# An antibody Fv against the helical face of a DUF721 protein

This site on a DUF721 domain-containing protein from Flavobacteriia mixes two kinds of chemistry. Its helices present methionines, isoleucines and leucines alongside several glutamates and a lysine. A binder has to cover nonpolar surface while leaving each nearby charge either a partner or access to water.

Target sequence: MMKRKDNQLSLGDAIKHMISDLGMEDKILSVQIEEIFVEMMGAYIMKYVESISVQKQVLFIRINSPELRNELQYGKSKIIAHINEEIGKEYLKDVKFN

Starting antibody Fv: VH: EVQLVESGGGLVKPGGSLRLSCAASGFTISDYDMHWVRQTPEKRLEWVATIHWITTVAYFPDSVKGRFTISRDNAKNSLYLQMNSLRAEDTAVYYCARDPTGPGYSGSGLMYVWGQGTTVTVSS VL: DIVMTQTPLSLSVTPGQPASISCKSSQRVFFSRGRIYLNWYLQKPGQSPQLLIYYASNRASGVPDRFSGSGSGTDFTLKISRVEAEDVGVYYCMQSTNNLFTFGGGTKVEIK

The predicted pose of the binder on its target:
Amino acid sequence: MMKRKDNQLSLGDAIKHMISDLGMEDKILSVQIEEIFVEMMGAYIMKYVESISVQKQVLFIRINSPELRNELQYGKSKIIAHINEEIGKEYLKDVKFN
Amino acid sequence: EVQLVESGGGLVKPGGSLRLSCAASGFTISDYDMHWVRQTPEKRLEWVATIHWITTVAYFPDSVKGRFTISRDNAKNSLYLQMNSLRAEDTAVYYCARDPTGPGYSGSGLMYVWGQGTTVTVSS
Amino acid sequence: DIVMTQTPLSLSVTPGQPASISCKSSQRVFFSRGRIYLNWYLQKPGQSPQLLIYYASNRASGVPDRFSGSGSGTDFTLKISRVEAEDVGVYYCMQSTNNLFTFGGGTKVEIK
């Protein structure tokens, strides 16, 4: 009986599950980060936001108000700290306003 | 201990101005949305102003928009309400309130911490 | 403008008996990320308002489990399973939509 082959396949399946869980976590965190940012800013401010995306632990925000963009730039550290506190881990490294 | 203490209330004639202060202790005021809420003599509660914790953008209901301004002095850890063109219907107890226990809930209305209130009377 | 209508305007309750307060919104209360932006406040005699229930059904810290909130959409209810003397005061619901806040007119609860 080929128990060693069965064990090797079981180990390979465990590795695949770990990779899937990690990939799924990043996707879930990205959605959460975007939603938290929307809640942090509120609906009035959000009408000036053209797009939100998360890539490689960086939150990208496009804003069609130069004054608001400048204000948010000064709030970067607070935004990062608040999002990371809300998701319960030190995940977000930076926020960029364009 | 987390506390909010309002001051600056008084008697003022219609058309006059008054500046209310709210001193915060036990927390950093710039980490939270801050609100002014008033209670009329009929015991009705009315929201009158909010300042956003990051952007300092101000929000007001139509009833006071253009007459009231809200501001904050982070060095003094204090919130202010400047009230201009006062009307009889602005007579109320004015409370400041903090929203919420954690950052990231702008617009939630979870006003956990309230001050004791300061009374504004607008009368001839 | 969102109007919040509370009923009844007042309640006189025998100690130990239940109480129920209704809050109706003129339009659907804001809902986001599983949160219903409807809160309840209690103002005891001579005190400032205090948060009682948040996001329709969550008790604030230190609030006894005899208080419960429920509802969705436009219809909300606060229940007190057994009213005690310290529960007297005025109860207010409040909604938040687009960073605009509207309180209900209040419900006065008394012990008879």

All effects on binding are inferred from predicted structures of the complex and computed assessments of their interfaces, not from measurement. Residues are numbered sequentially along each chain, not by an antibody scheme. Each step is compared with the working design, the best one so far.

## CDR-H2 and the glutamate-facing loops

Step 1 combines heavy-chain His52Thr with light-chain Ser32His and is predicted to weaken binding. His52 hydrogen-bonds to the backbone of target Met40 and rests against target Ile45, while Ser32 only grazes target Glu39. The variant cannot be placed reliably, so its contacts are unknown. Threonine may be too short to replace the histidine, but either substitution could be responsible.

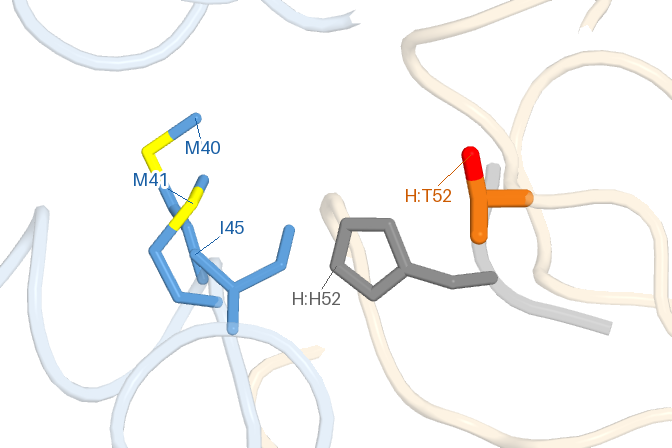
Heavy-chain His52Thr near target Met40, Met41 and Ile45, with the old side chain gray, the new one orange and target residues blue. These views use one predicted model apiece and draw its polar contacts as dashes; the discussion ignores those that don't recur across predictions.

Step 2, heavy-chain Tyr105Met with light-chain Arg35Lys, ranks about level with the working design and is not kept. Methionine cannot form the tyrosine's hydrogen bond to target Glu86. Lysine retains the arginine's salt bridge to target Glu39 but not the one to Glu86, and heavy-chain Pro103 comes off target His82. These links to Glu86 appear dispensable here.

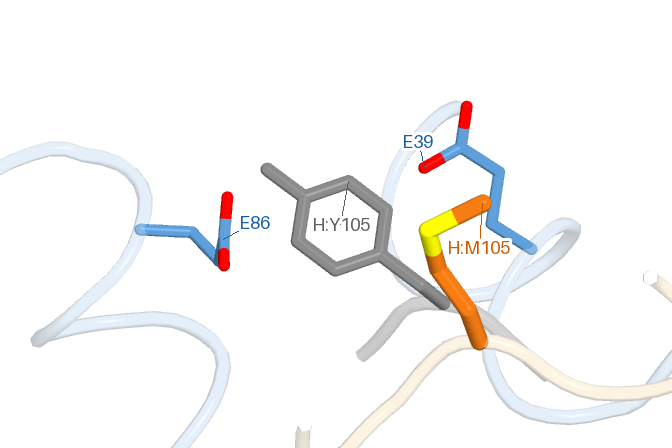
Heavy-chain Tyr105Met with target Glu39 and Glu86.

In step 3, heavy-chain Asp31Ile with light-chain Arg35Ile is predicted to destabilize the complex. Asp31 lies just within reach of target Lys78, and Arg35 pairs with target Glu39 and Glu86. No dependable binding geometry emerges for the variant. Placing hydrocarbon beside charged target groups is a plausible cost, though the two positions cannot be separated.

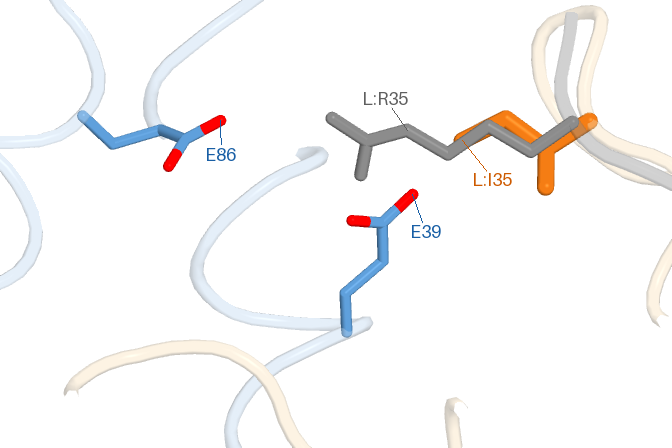
Light-chain Arg35Ile, overlaid on the earlier pose, with target Glu39 and Glu86.

Step 4, heavy-chain Gly104Ile, leaves predicted binding essentially unchanged. The glycine brushes target Met40 and His82, and the isoleucine merely brushes target Glu86. The added side chain apparently finds little to bury, and glycine stays.

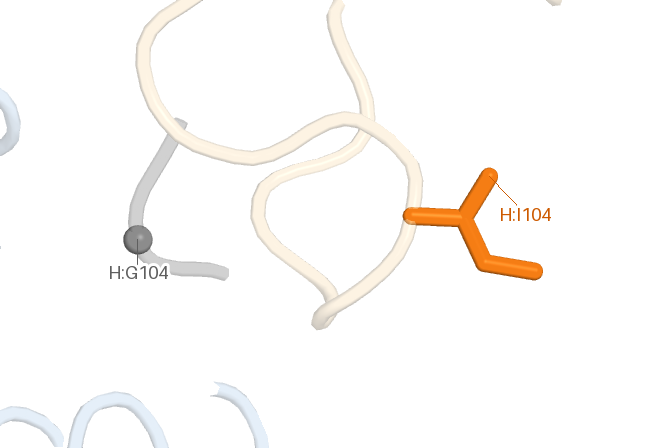
Heavy-chain Gly104Ile, with the old binder overlaid on the new pose.

Step 5 joins heavy-chain Tyr59Asp/Tyr105Leu/Ser106Leu to light-chain Arg33Glu and is computed to be strongly unfavorable. In the working design, Tyr59 lies against target Tyr44, Tyr105 hydrogen-bonds to target Glu86, and Ser106 bonds to the backbone of target Glu39 and Met40. Arg33 forms salt bridges with target Glu35 and Glu39. The variant has no trustworthy placement. Charge reversal beside those glutamates probably hurts, as may the loss of an aromatic partner for Tyr44, but neither is tested alone.

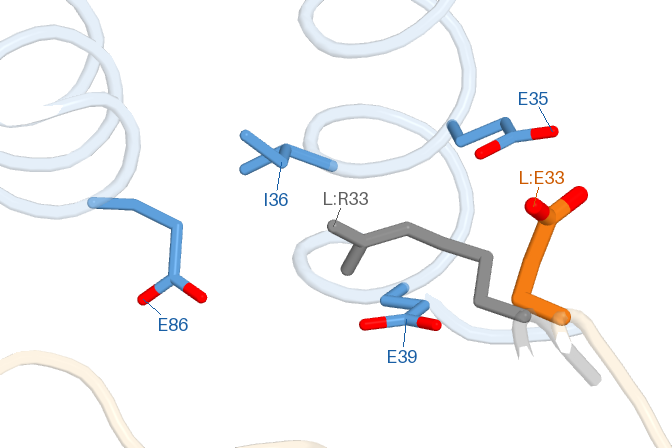
Light-chain Arg33Glu, overlaid on the earlier pose, with target Glu35, Ile36, Glu39 and Glu86.

Light-chain Arg33Tyr/Tyr37His, step 6, is computed to be roughly neutral and is set aside. Tyr33 trades the arginine's salt bridges for packing against target Val38, and His37 loses the tyrosine's faint contact with target Glu39. Heavy-chain His52 gains a hydrogen bond to the backbone of target Met41, while light-chain Asn98 leaves target Ala43. A positive charge at light-chain position 33 thus seems replaceable when other contacts form.

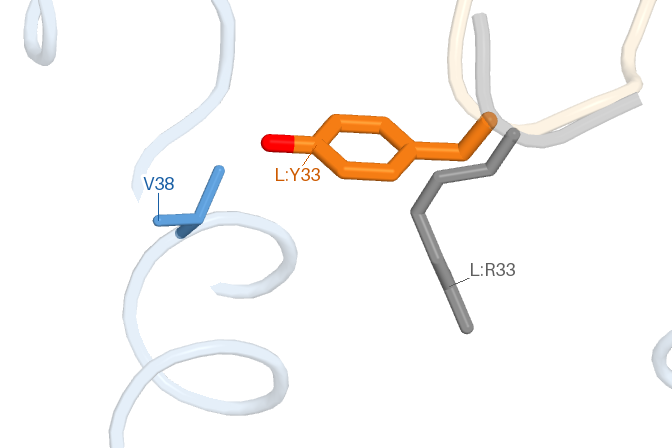
Light-chain Arg33Tyr beside target Val38.

Step 7 pairs heavy-chain Gly104Trp with light-chain Asn99Tyr, and the ranking hardly moves, so the working design stands. Like isoleucine before it, Trp104 only skims target Glu86. Tyr99 settles against target Gly42, where the asparagine makes only glancing contact. That gain may be offset by lost packing between heavy-chain Pro103 and target His82, and between light-chain Arg33 and target Glu39.

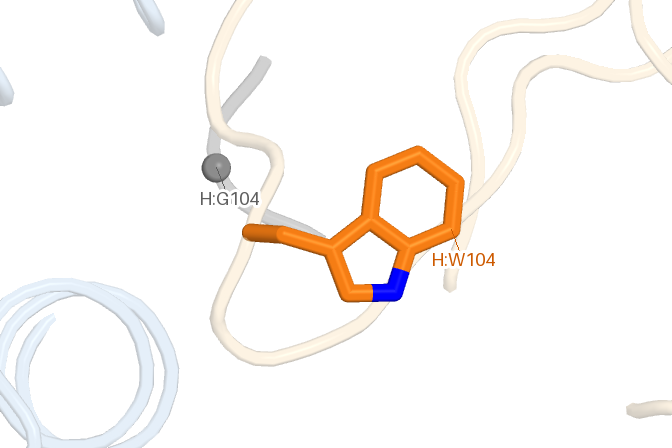
Heavy-chain Gly104Trp, with the old binder overlaid on the new pose.

## The nonpolar patch and its edges

With heavy-chain Trp53Gln/Thr55Trp/Val57Trp/Tyr105His, step 8 is predicted to bind much more weakly. Thr55 normally sits among target Ile45, Leu68 and Leu72, and Val57 against target Tyr44 and Ile45. The variant's orientation is uncertain, but bulky indoles plausibly overfill spaces that suit small branched side chains. The substitutions at positions 53 and 105 may also contribute.

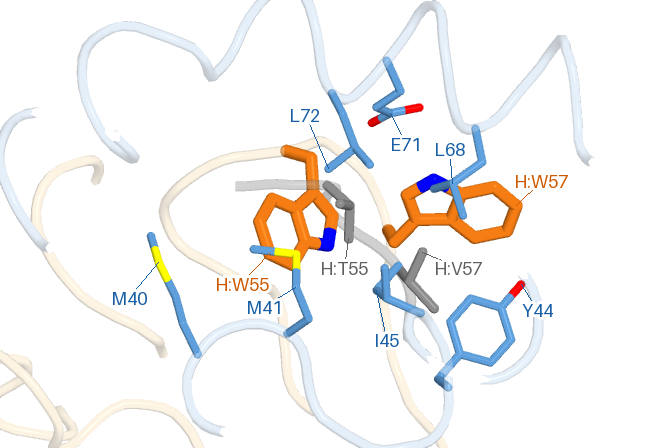
Heavy-chain Thr55Trp/Val57Trp among target residues including Tyr44, Ile45, Leu68 and Leu72.

Step 9 makes heavy-chain Trp53Ser alone and ranks about the same. The tryptophan covers target Met40, Lys78 and His82, whereas serine holds no lasting contact. Heavy-chain Pro103 and light-chain Arg33 also lose some packing, and light-chain Tyr37 gains a hydrogen bond to target Glu39. The contacts do not readily explain why removing so large a ring costs so little. Tryptophan remains in the working design.

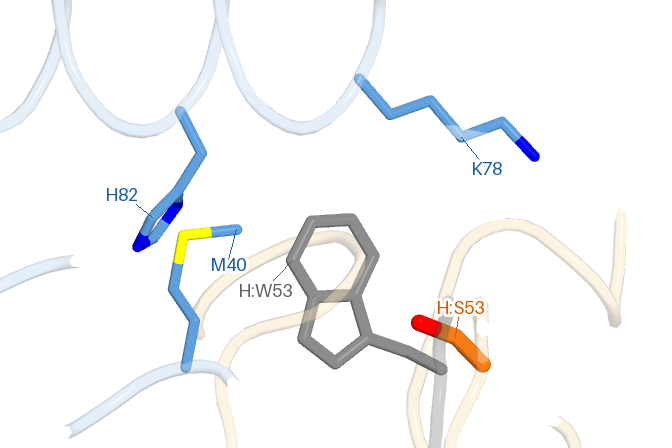
Heavy-chain Trp53Ser with target Met40, Lys78 and His82.

In step 10, light-chain Ser32Asn has no appreciable predicted effect and is not adopted. The longer amide turns a marginal contact with target Glu39 into a hydrogen bond. Such a bond may do little more than replace one that the carboxylate makes with water.

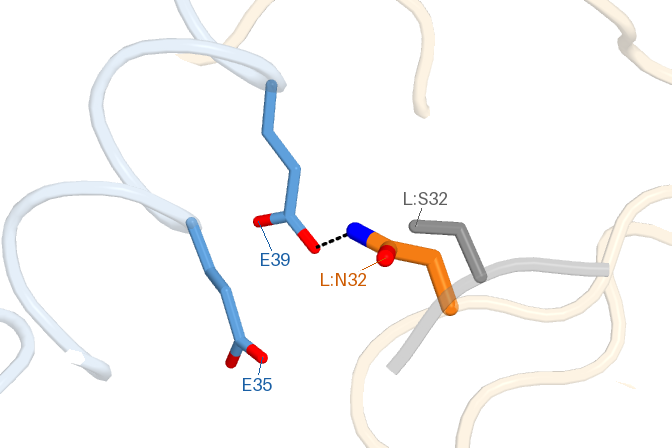
Light-chain Ser32Asn with target Glu35 and Glu39.

Step 11, heavy-chain His52Tyr/Trp53Thr/Tyr59Trp with light-chain Asn99Trp, is predicted to destabilize the complex severely. His52, Tyr59 and Asn99 all face the target stretch from Met40 to Ile45, and each becomes larger. The prediction settles on no reliable arrangement. Since serine is tolerated at position 53, crowding along this stretch or loss of the His52 hydrogen bond seems a likelier cause than removal of Trp53.

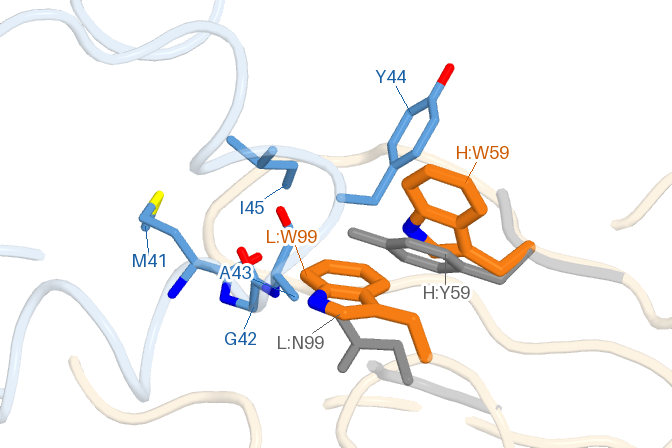
Light-chain Asn99Trp and heavy-chain Tyr59Trp, overlaid on the earlier pose, with target Met41 through Ile45.

## Target Lys78, CDR-H1 and CDR-H3

Step 12 combines heavy-chain Ser30Asp with light-chain Arg35Asn and is predicted to strengthen binding. Position 30 keeps its backbone hydrogen bond to target Lys78, and its side-chain hydrogen bond becomes a salt bridge. Asn35 gives up the arginine's bridges to target Glu39 and Glu86. Elsewhere, light-chain Asn99 gains a bond to the backbone of target Ala43, and heavy-chain Pro103 leaves target His82. A carboxylate facing the lysine's ammonium group is an appealing explanation, although it is not isolated. Both substitutions enter the working design.

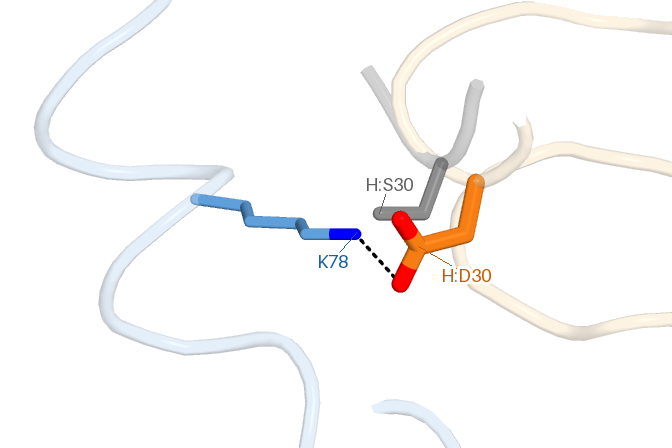
Heavy-chain Ser30Asp beside target Lys78.

With heavy-chain Tyr105Ser, step 13 is predicted to bind more tightly and becomes the working design. The tyrosine leans on target Glu39 and hydrogen-bonds to target Glu86, while serine scarcely reaches Glu39. Light-chain Asn98 and Asn99 also lose their packing and hydrogen bond, respectively, at target Ala43. These losses do not explain the gain. A smaller residue might let the loop sit more comfortably, but that is conjecture.

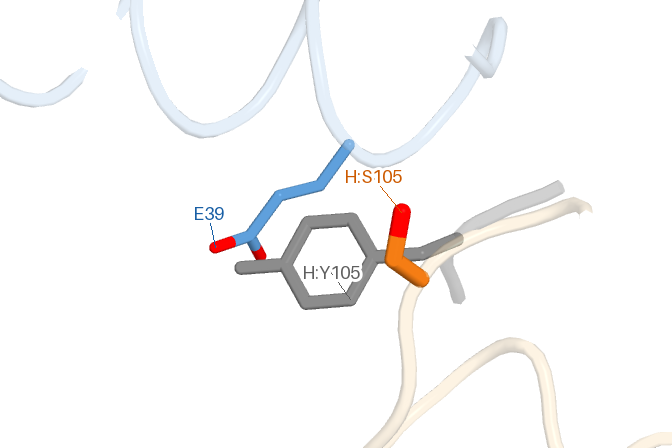
Heavy-chain Tyr105Ser beside target Glu39.

Step 14, heavy-chain Asp30Asn/Asp31Asn/Ser105Thr/Ser106Thr, ranks far lower. In the working design both aspartates now form salt bridges with target Lys78, and the neutral amides lose them. Thr106 lacks the serine's backbone-to-backbone hydrogen bond with target Glu39, and both threonines make only slight contacts around target Glu86. Heavy-chain His52 and Trp53 lose bonds to the backbone of target Met41 and Met40, respectively. New packing by light-chain Arg33 and Asn98 evidently does not compensate. Substitutions that each look conservative can together remove both charge pairing and backbone recognition.

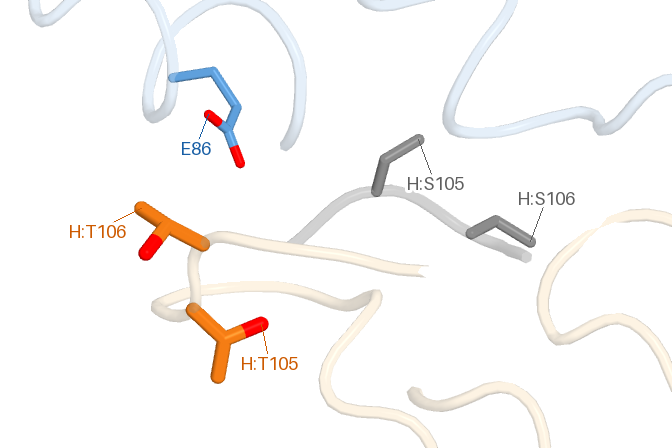
Heavy-chain Ser105Thr/Ser106Thr with target Glu86.

In step 15, heavy-chain Ser106Pro alone is computed to be unfavorable. The backbone hydrogen bond to target Glu39 dwindles to a light touch, and heavy-chain Trp53 loses its bond to the backbone of target Met40, although light-chain Asn98 regains target Ala43. Proline has no amide hydrogen and restricts the loop. In this setting it seems to gain too little packing to repay the lost bonds.

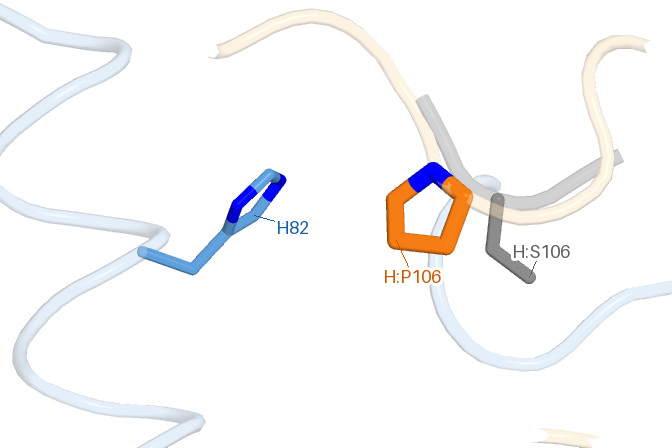
Heavy-chain Ser106Pro with target His82.

## CDR-L3 and the surface around target Gly42

Step 16, light-chain Asn98Met, is predicted to weaken binding. The asparagine lies loosely near target Ala43, Tyr44 and Lys47, and methionine just as loosely near target Val38 and Ala43. Such faint contacts offer no clear explanation, though the methionine finds no snug nonpolar site.

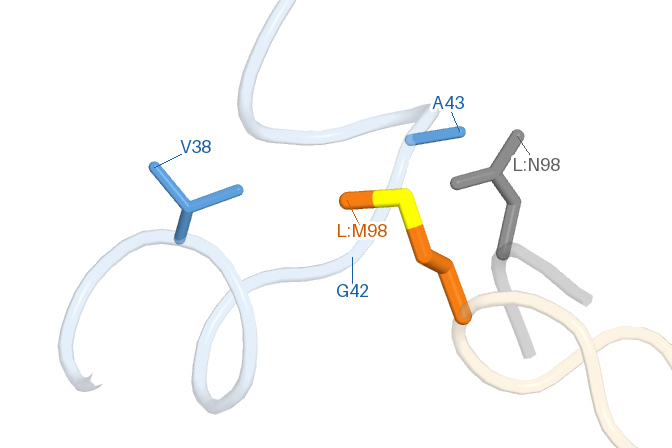
Light-chain Asn98Met with target Val38, Gly42 and Ala43.

Step 17 brings together heavy-chain Asp33Asn/Ser106Pro and light-chain Asn35Arg/Asn99Asp, and is predicted to stabilize the complex. Where Asn99 only grazes target Tyr44, Asp99 lies against target Gly42 and hydrogen-bonds to the backbone of target Ala43 and Tyr44. These residues begin a helix, where free amide groups typically suit a carboxylate. The restored Arg35 pairs with target Glu39, and Pro106 now packs against that glutamate. Heavy-chain position 33 has no persistent target contact before or after, though removing its charge could ease approach to an acidic surface.

Heavy-chain Gly104 also gains a backbone hydrogen bond to target Glu86, and light-chain Phe31 meets target Val38 and Gly42. Heavy-chain His52 and Trp53 lose their respective bonds to target Met41 and Met40. Since proline alone ranks lower, the other substitutions either outweigh its cost or change how it fits. All four are carried forward.

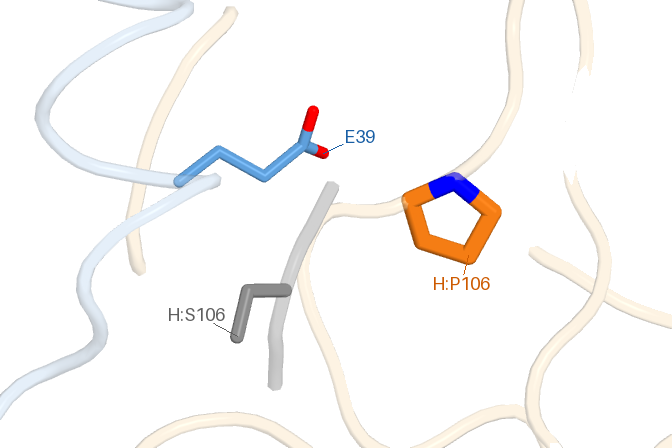
Heavy-chain Ser106Pro beside target Glu39.

## The whole interface

The step 17 design is the best overall and ranks far higher than the start, with a confidently predicted interface. It carries heavy-chain Ser30Asp/Asp33Asn/Tyr105Ser/Ser106Pro and light-chain Asn99Asp, with light-chain Arg35 back as it began.

Final sequence: VH: EVQLVESGGGLVKPGGSLRLSCAASGFTIDDYNMHWVRQTPEKRLEWVATIHWITTVAYFPDSVKGRFTISRDNAKNSLYLQMNSLRAEDTAVYYCARDPTGPGSPGSGLMYVWGQGTTVTVSS VL: DIVMTQTPLSLSVTPGQPASISCKSSQRVFFSRGRIYLNWYLQKPGQSPQLLIYYASNRASGVPDRFSGSGSGTDFTLKISRVEAEDVGVYYCMQSTNDLFTFGGGTKVEIK

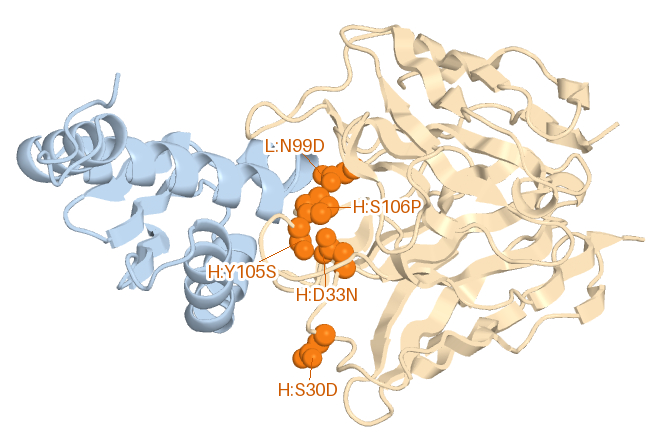
The final complex, with the target pale blue, the binder pale orange and side chains that differ from the start as orange spheres.

On the target's nonpolar patch, the predictions favor keeping the original CDR-H2. Heavy-chain Ile54 meets target Ile79, compact Thr55 and Val57 fit around target Ile45, and Tyr59 lies against target Tyr44. Heavy-chain His52 supplies a hydrogen bond to the target backbone, whereas neighboring Trp53 appears replaceable by serine despite its broad contact.

Around that patch, the predictions favor complementary polar groups. These are heavy-chain aspartates 30 and 31 at target Lys78, light-chain arginines 33 and 35 at target Glu39, and light-chain Asp99 at the backbone of target Ala43 and Tyr44. Either arginine can be given up in some combinations. In CDR-H3, serine is preferred to tyrosine at position 105, and Pro106 appears in a higher-ranking design only alongside other substitutions.

The predictions disfavor combinations that put larger aromatics at heavy-chain positions 52, 55, 57 and 59, neutralize the aspartates facing target Lys78, or place an acid at light-chain position 33. Methionine at light-chain position 98 is also computed to be unfavorable, and extra bulk at heavy-chain position 104 brings no predicted benefit.